Our target was AF333_07960, a UPF0178 family protein from the Aneurinibacillus group. The site was a mostly helical surface, with exposed methionines and leucines among polar and charged side chains.

The target sequence: MNKNKPEIWVDADACPVKSIILEEAKRCEVLVNYVASYNHRLSLSHPLARSITVDAGYQSADMYIANHIRARDIVITDDYGLACLALGKECLALGTRGKEYTKDTISFLLMDRHISQQAAKAGGKRKGPRPLSNEEIDHFRQKLRKLLCNLEGN

The starting design, a 75-residue minibinder: DRKREKFERKQEKFEKKLEKAESKEEAFEIFSFYLKLLENFFEDSDDKSFRKFLKKMFDKFFDKFIKRFEKLEKQ

In silico complex, binder last:
Amino acid sequence: MNKNKPEIWVDADACPVKSIILEEAKRCEVLVNYVASYNHRLSLSHPLARSITVDAGYQSADMYIANHIRARDIVITDDYGLACLALGKECLALGTRGKEYTKDTISFLLMDRHISQQAAKAGGKRKGPRPLSNEEIDHFRQKLRKLLCNLEGN
Amino acid sequence: DRKREKFERKQEKFEKKLEKAESKEEAFEIFSFYLKLLENFFEDSDDKSFRKFLKKMFDKFFDKFIKRFEKLEKQ
Repeated sequence: MNKNKPEIWVDADACPVKSIILEEAKRCEVLVNYVASYNHRLSLSHPLARSITVDAGYQSADMYIANHIRARDIVITDDYGLACLALGKECLALGTRGKEYTKDTISFLLMDRHISQQAAKAGGKRKGPRPLSNEEIDHFRQKLRKLLCNLEGN
Repeated sequence: DRKREKFERKQEKFEKKLEKAESKEEAFEIFSFYLKLLENFFEDSDDKSFRKFLKKMFDKFFDKFIKRFEKLEKQ
């Protein structure tokens, strides 16, 4: 018996795993909402891939997502504020590097950002954001697949 | 404990701002600034007891934020 299906919401500005999200969503027939703050065409053409462009001067992509998510939706974001809001609305929240946000771990994730910056400084010079490694991509895929499989079982 | 009292005073100011927020956007912005405050205090301390205190304070503020955000959604 099918119930209301959860959807995936993606903060698509600078999301490096857009195609991986769609691949996993296809396996479970889950709709993916790619929300961006500027008009750009997704290279991902599929009935399950919905492209939504917001006017950044009027409403941020984060606020658009916050206004439309429902309990059990999955939010893909690296913004801790949006992740916290999603958790408060009983959504699942996952970072683009595979970090699963929970009420128990969100403060530790803030701490991990600090520790990671200190470790990078100690280990050498850091330049802006780096691309995801293959290990990080595989970790993200595995975490998303697990979340989608658990939702299918309800 | 001087760091705890300093943080508590700042958190009370954020809580008052949150109570007066008139839109979801304003509440979200206040929460975003609160997260930056929290991160700064984590950065300044390796003390596990203080970090546990900050986690408890975060949980309190998080609950208030969600309740305020939901109330603003219903208007």

Every effect came from comparing computer models of the complex, so structures and outcomes alike were predicted, not measured.

At the outset, the binder's second helix laid Phe28, Phe31 and Leu35 across the target's stretch from Tyr80 to Leu85, and its third helix added Phe58, Phe62, Phe65 and Phe69. Each variant was built on the best design so far, which I'll call the template, and compared with it.

We began with E25R/F31L/E39K, which underperformed the template by a wide margin in silico. The binder's Glu39 had formed a salt bridge with target Arg113, whereas lysine, sharing arginine's charge, simply rested against target Leu110. Leu31 lost the ring's contact with target Cys84, and Arg25 only grazed target Met63. Any of these losses could have contributed.

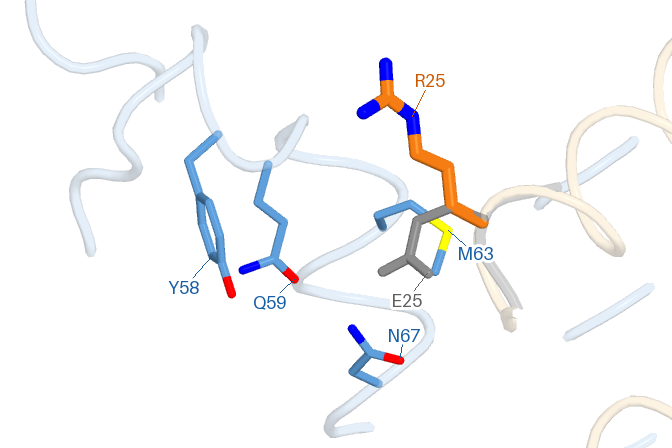
E25R near target Tyr58, Met63 and Asn67, with the old side chain gray, the new one orange and target residues blue. Here and below, any dashes link polar atoms that lie close in one sampled model; a bond that most other predictions lack is treated as absent in the text.

For E29R/E43G/F69Y, the predicted effect was positive, and all three swaps entered the template. The binder's Tyr69 stayed against target Leu85 and Lys89 but left Met63, while position 29 had no steady partner either way. Gly43 largely withdrew from target His114, and binder Glu39 traded its Arg113 salt bridge for hydrogen bonds to that histidine. Perhaps glycine made room for this, though no swap was tested alone.

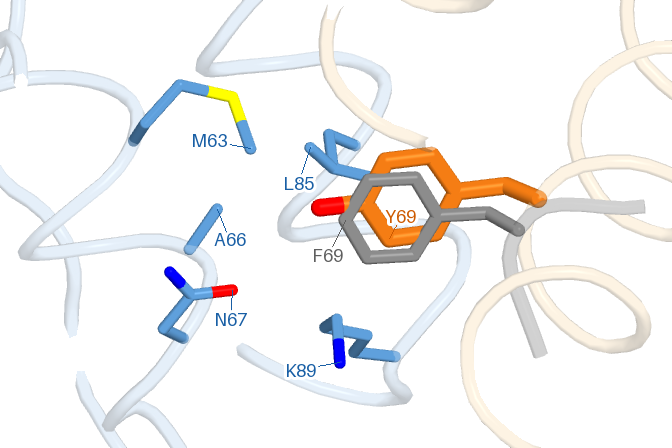
F69Y beside target Met63, Asn67, Leu85 and Lys89.

F28S/E39T/N40T had a strongly negative predicted effect. The binder could no longer be placed reliably, so only the old contacts offered clues. Its Phe28 had nestled among target Asp62, Met63, Gly81, Leu82 and Leu85, a largely nonpolar patch that a small, polar serine would probably cover poorly. The glutamate that engaged target His114 was gone too, while binder Asn40 had had no steady contact to lose.

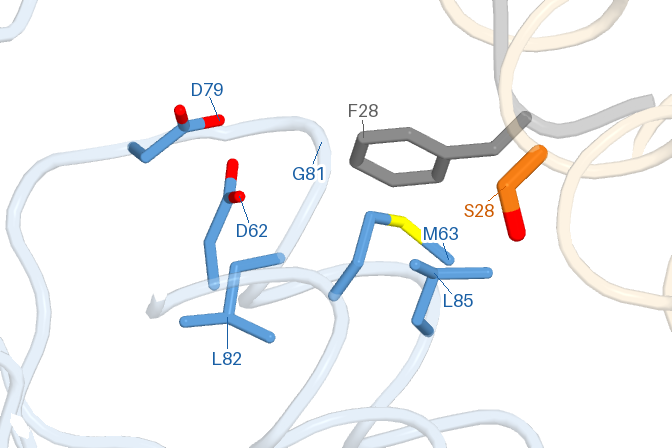
F28S among target Met63, Gly81, Leu82 and Leu85.

E39L/K55E/D63S also underperformed heavily in silico. Leu39 lay against target Leu110, without glutamate's hydrogen bonds to His114. The other swaps removed the salt bridges from binder Lys55 to target Asp104 and from binder Asp63 to target Lys103. A new hydrogen bond from Glu55 to target Ser107 apparently could not compensate.

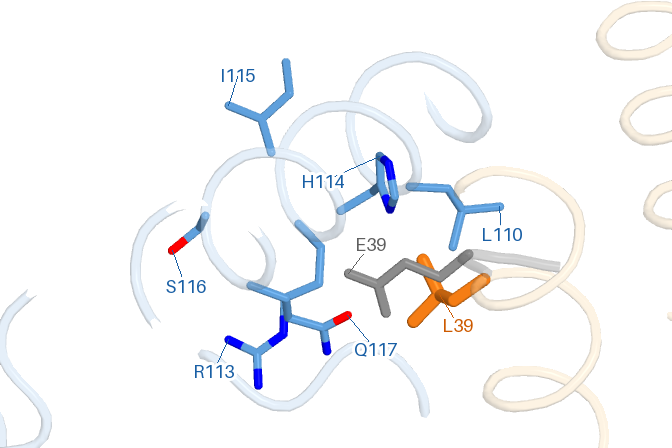
E39L with target Leu110, Arg113 and His114.

With F28R/L35Y/E70A, the predicted effect was large and negative, and no dependable arrangement of the complex emerged. Arginine brought a charge to the position facing target Met63 and Leu82, a plausible cost. Tyrosine also added bulk where binder Leu35 had met target Tyr80, whereas binder Glu70 had only brushed target Gly88.

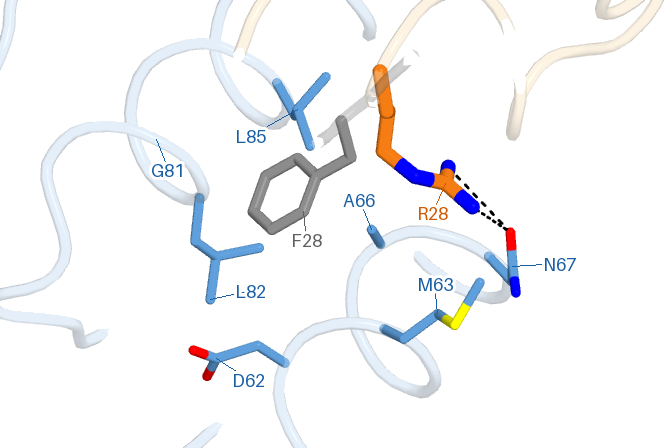
F28R surrounded by target Asp62, Met63, Leu82 and Leu85.

Next came E25L/F42H/K55R, which greatly underperformed in silico. Leu25 still touched target Met63, and His42 stayed on target Met111, even adding a hydrogen bond to its backbone. But Arg55 lay against target Ser107 in place of the Asp104 salt bridge, and binder Glu39 lost its hydrogen bonds to target His114. The swaps may thus have disturbed more than their own contacts.

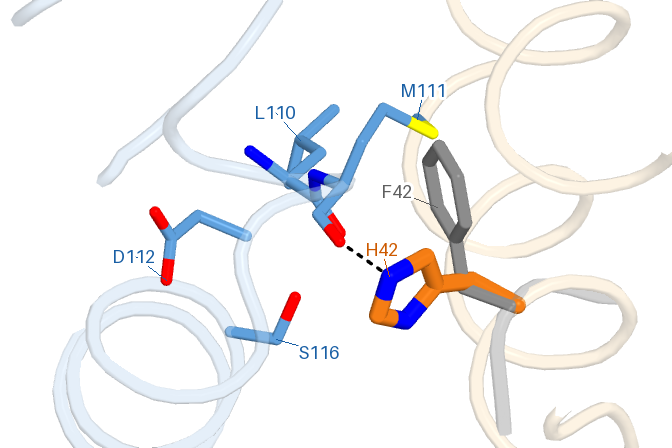
F42H near target Leu110, Met111 and Asp112, with the old binder laid onto the new pose.

The predicted effect of E39D/Y69D/E73R was sharply negative, and the binder's placement became uncertain. Aspartate shortened the side chain that had reached target His114, and also replaced the ring lying on target Leu85 and Lys89. Arg73 put a positive charge where glutamate had paired with that same lysine, so both helices may have lost support.

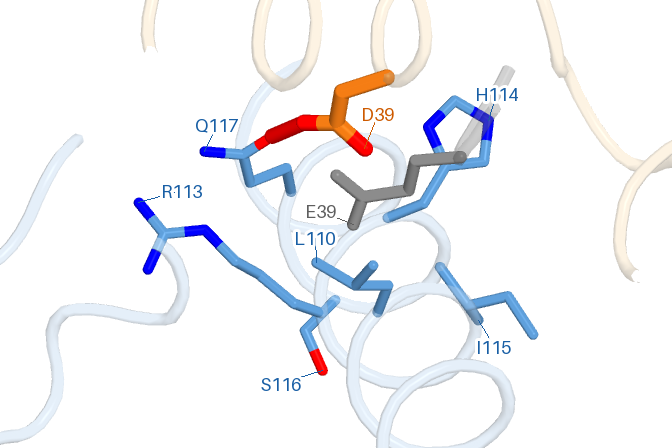
E39D alongside target Arg113, His114 and Gln117.

F28H/F65I/E73D underperformed severely in silico, leaving no trustworthy pose to inspect. The binder's Phe28 and Phe65 had both touched target Leu85, and a more polar histidine and a smaller, branched isoleucine may have covered it less well. Asp73 kept the charge that had paired with target Lys89, but had less reach.

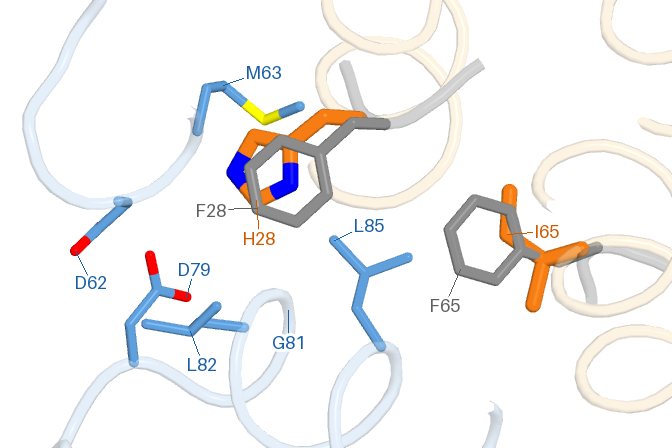
F28H and F65I around target Met63, Leu82 and Leu85.

For L35K/F42I/Y69R, the predicted effect was again strongly negative, and the model could not settle where the binder sat. Its Leu35 had leaned on target Tyr80, its Phe42 on Met111, and its Tyr69 on Leu85 and Lys89. Placing positive charges against nonpolar surface, one of them beside a target lysine, was a likely source of trouble.

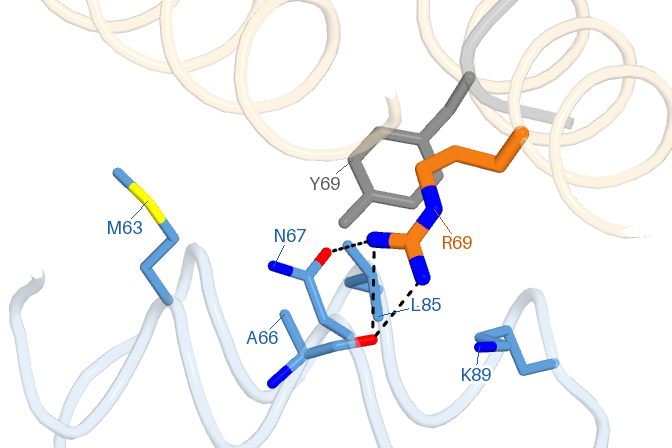
Y69R next to target Met63, Leu85 and Lys89.

F28V/F31M/G43S underperformed by a long way in silico. Of the broad patch that binder Phe28 had covered, valine reached only target Met63. Met31 kept target Cys84 but lost Gly81, and Ser43, like glycine, hardly met target His114. Together with the earlier swaps at 28, this suggested that size and shape mattered there as well as nonpolar character.

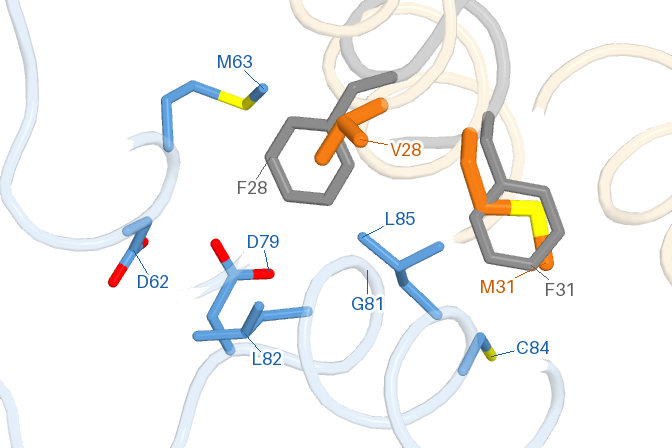
F28V and F31M facing target Met63, Gly81, Cys84 and Leu85.

A large negative predicted effect followed F58A/D63S/E70A. None of the new side chains held a steady contact. The binder's Phe58 had spanned target Cys84 and Ile106, so alanine probably left a gap, and Ser63 gave up the salt bridge to target Lys103. Binder Tyr69 did gain a hydrogen bond to target Asn67, seemingly too little to offset this.

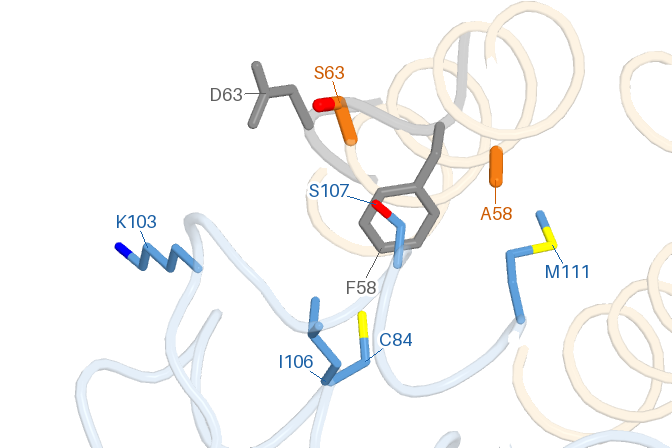
F58A and D63S with target Cys84, Lys103 and Ile106.

L35V/F62Y/Y69F underperformed in silico, though less drastically. Val35 still met target Tyr80, and Tyr62 hydrogen-bonded to the target backbone at Cys84 and Gly88 while leaving Lys103. Phe69 regained target Met63. Elsewhere, binder Glu39 shifted from target His114 toward Arg113. With gains and losses so mixed, the contacts gave no clear explanation.

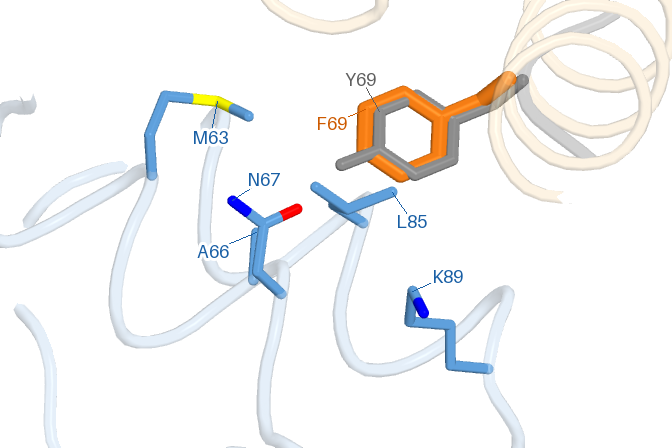
Y69F amid target Met63, Asn67, Leu85 and Lys89.

L35F/E39D/N40A produced a steeply negative predicted effect. Phe35 actually touched more of the target than leucine had, adding Gly81, Cys84 and Leu110 to Tyr80. Asp39 paired with target Arg113 but lost His114, and position 40 still had no steady partner. The shorter acid may have been costly, or the larger ring may have nudged the third helix, which lost contacts with target Leu85, Lys103 and Asp104.

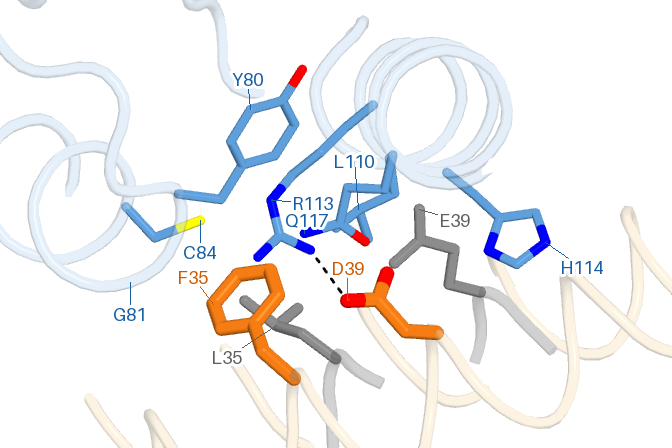
E39D and L35F near target Tyr80, Cys84, Leu110, Arg113 and His114.

F42A/D46K/F62R outperformed the template in silico and took its place. Ala42 still touched target Met111, and Lys46, in the loop, made no steady contact. Arg62 kept target Cys84 and hydrogen-bonded to the backbone of Lys103, as suits a long side chain with a polar tip. Binder Glu39 now engaged both target Arg113 and His114, while binder Leu35 gained target Leu110 and binder Arg51 gained target Phe108. Trimming position 42 may have let the helices settle differently, but the credit belonged to the swaps jointly.

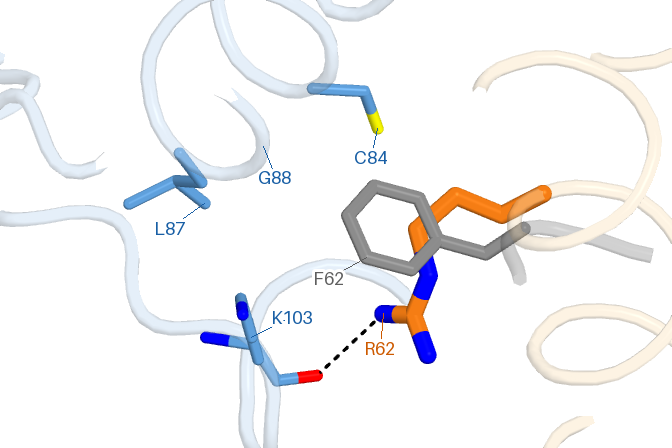
F62R beside target Cys84, Leu87, Gly88 and Lys103.

Against this new template, E39Q/L54A/Y69P had a very negative predicted effect and yielded no reliable pose. Proline tends to disrupt helices, and it replaced a tyrosine that by now touched target Met63 and Leu85 and hydrogen-bonded to Asn67. Alanine shortened the side chain that had met target Met111, and glutamine removed the charge paired with target Arg113.

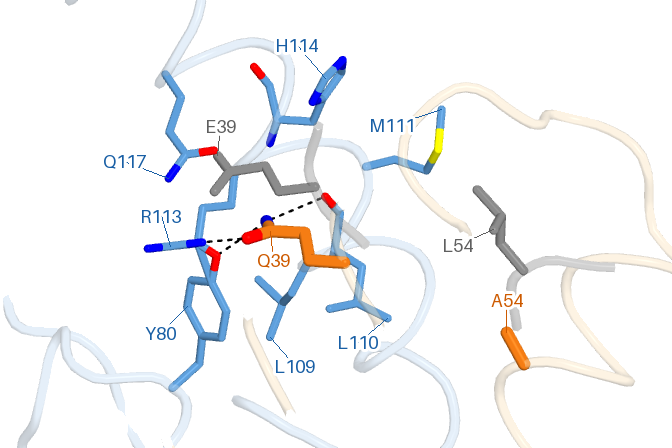
E39Q and L54A with target Leu110, Met111, Arg113 and His114.

E25D/E39Q/D44N underperformed in silico. Asp25 kept target Met63, and Asn44 gained a hydrogen bond to target Gln118. Gln39 stayed against target Leu110 and His114 but lacked the Arg113 salt bridge, a possible cause, although binder Arg51 also slipped off target Phe108 and Met111. Since E39Q was compatible with a defined pose here, the previous variant's larger drop probably involved L54A or Y69P.

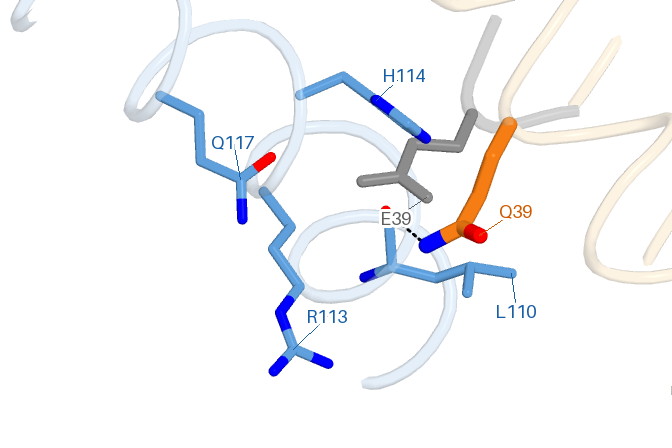
E39Q among target Leu110, Arg113, His114 and Gln117.

The best design overall therefore combined E29R/E43G/F69Y with F42A/D46K/F62R. It far outperformed the starting design in silico, and its interface was predicted with confidence.

Its sequence: DRKREKFERKQEKFEKKLEKAESKEEAFRIFSFYLKLLENFAGDSKDKSFRKFLKKMFDKFRDKFIKRYEKLEKQ

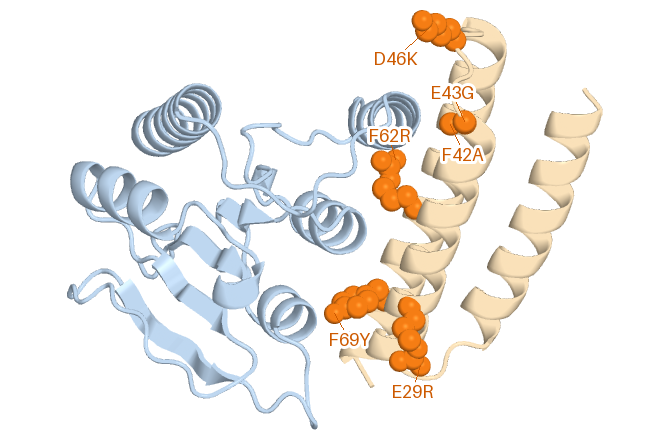
The whole final complex, with the target pale blue, the binder pale orange and side chains that differ from the start as orange spheres.

So what did this target want from a binder? Because the swaps came in groups, each preference remained an inference. The predictions favored a nonpolar core, with binder Phe28 on target Met63, Gly81, Leu82 and Leu85, Phe31 on Gly81 and Cys84, Leu35 on Tyr80 and Leu110, and Phe58 on Ile106. The binder's Phe65 and an aromatic ring at 69 completed the cover over target Leu85.

Around that core, they favored polar side chains with enough reach: glutamate at binder position 39 for target Arg113 and His114, and glutamate at 73 for target Lys89. Not every ring was needed, since the best design carried alanine at 42 against target Met111 and arginine at 62 toward the backbone of target Lys103. The predictions disfavored variants that shrank the core rings, put charges in the core, placed proline in the third helix, or changed the length or charge of binder Glu39.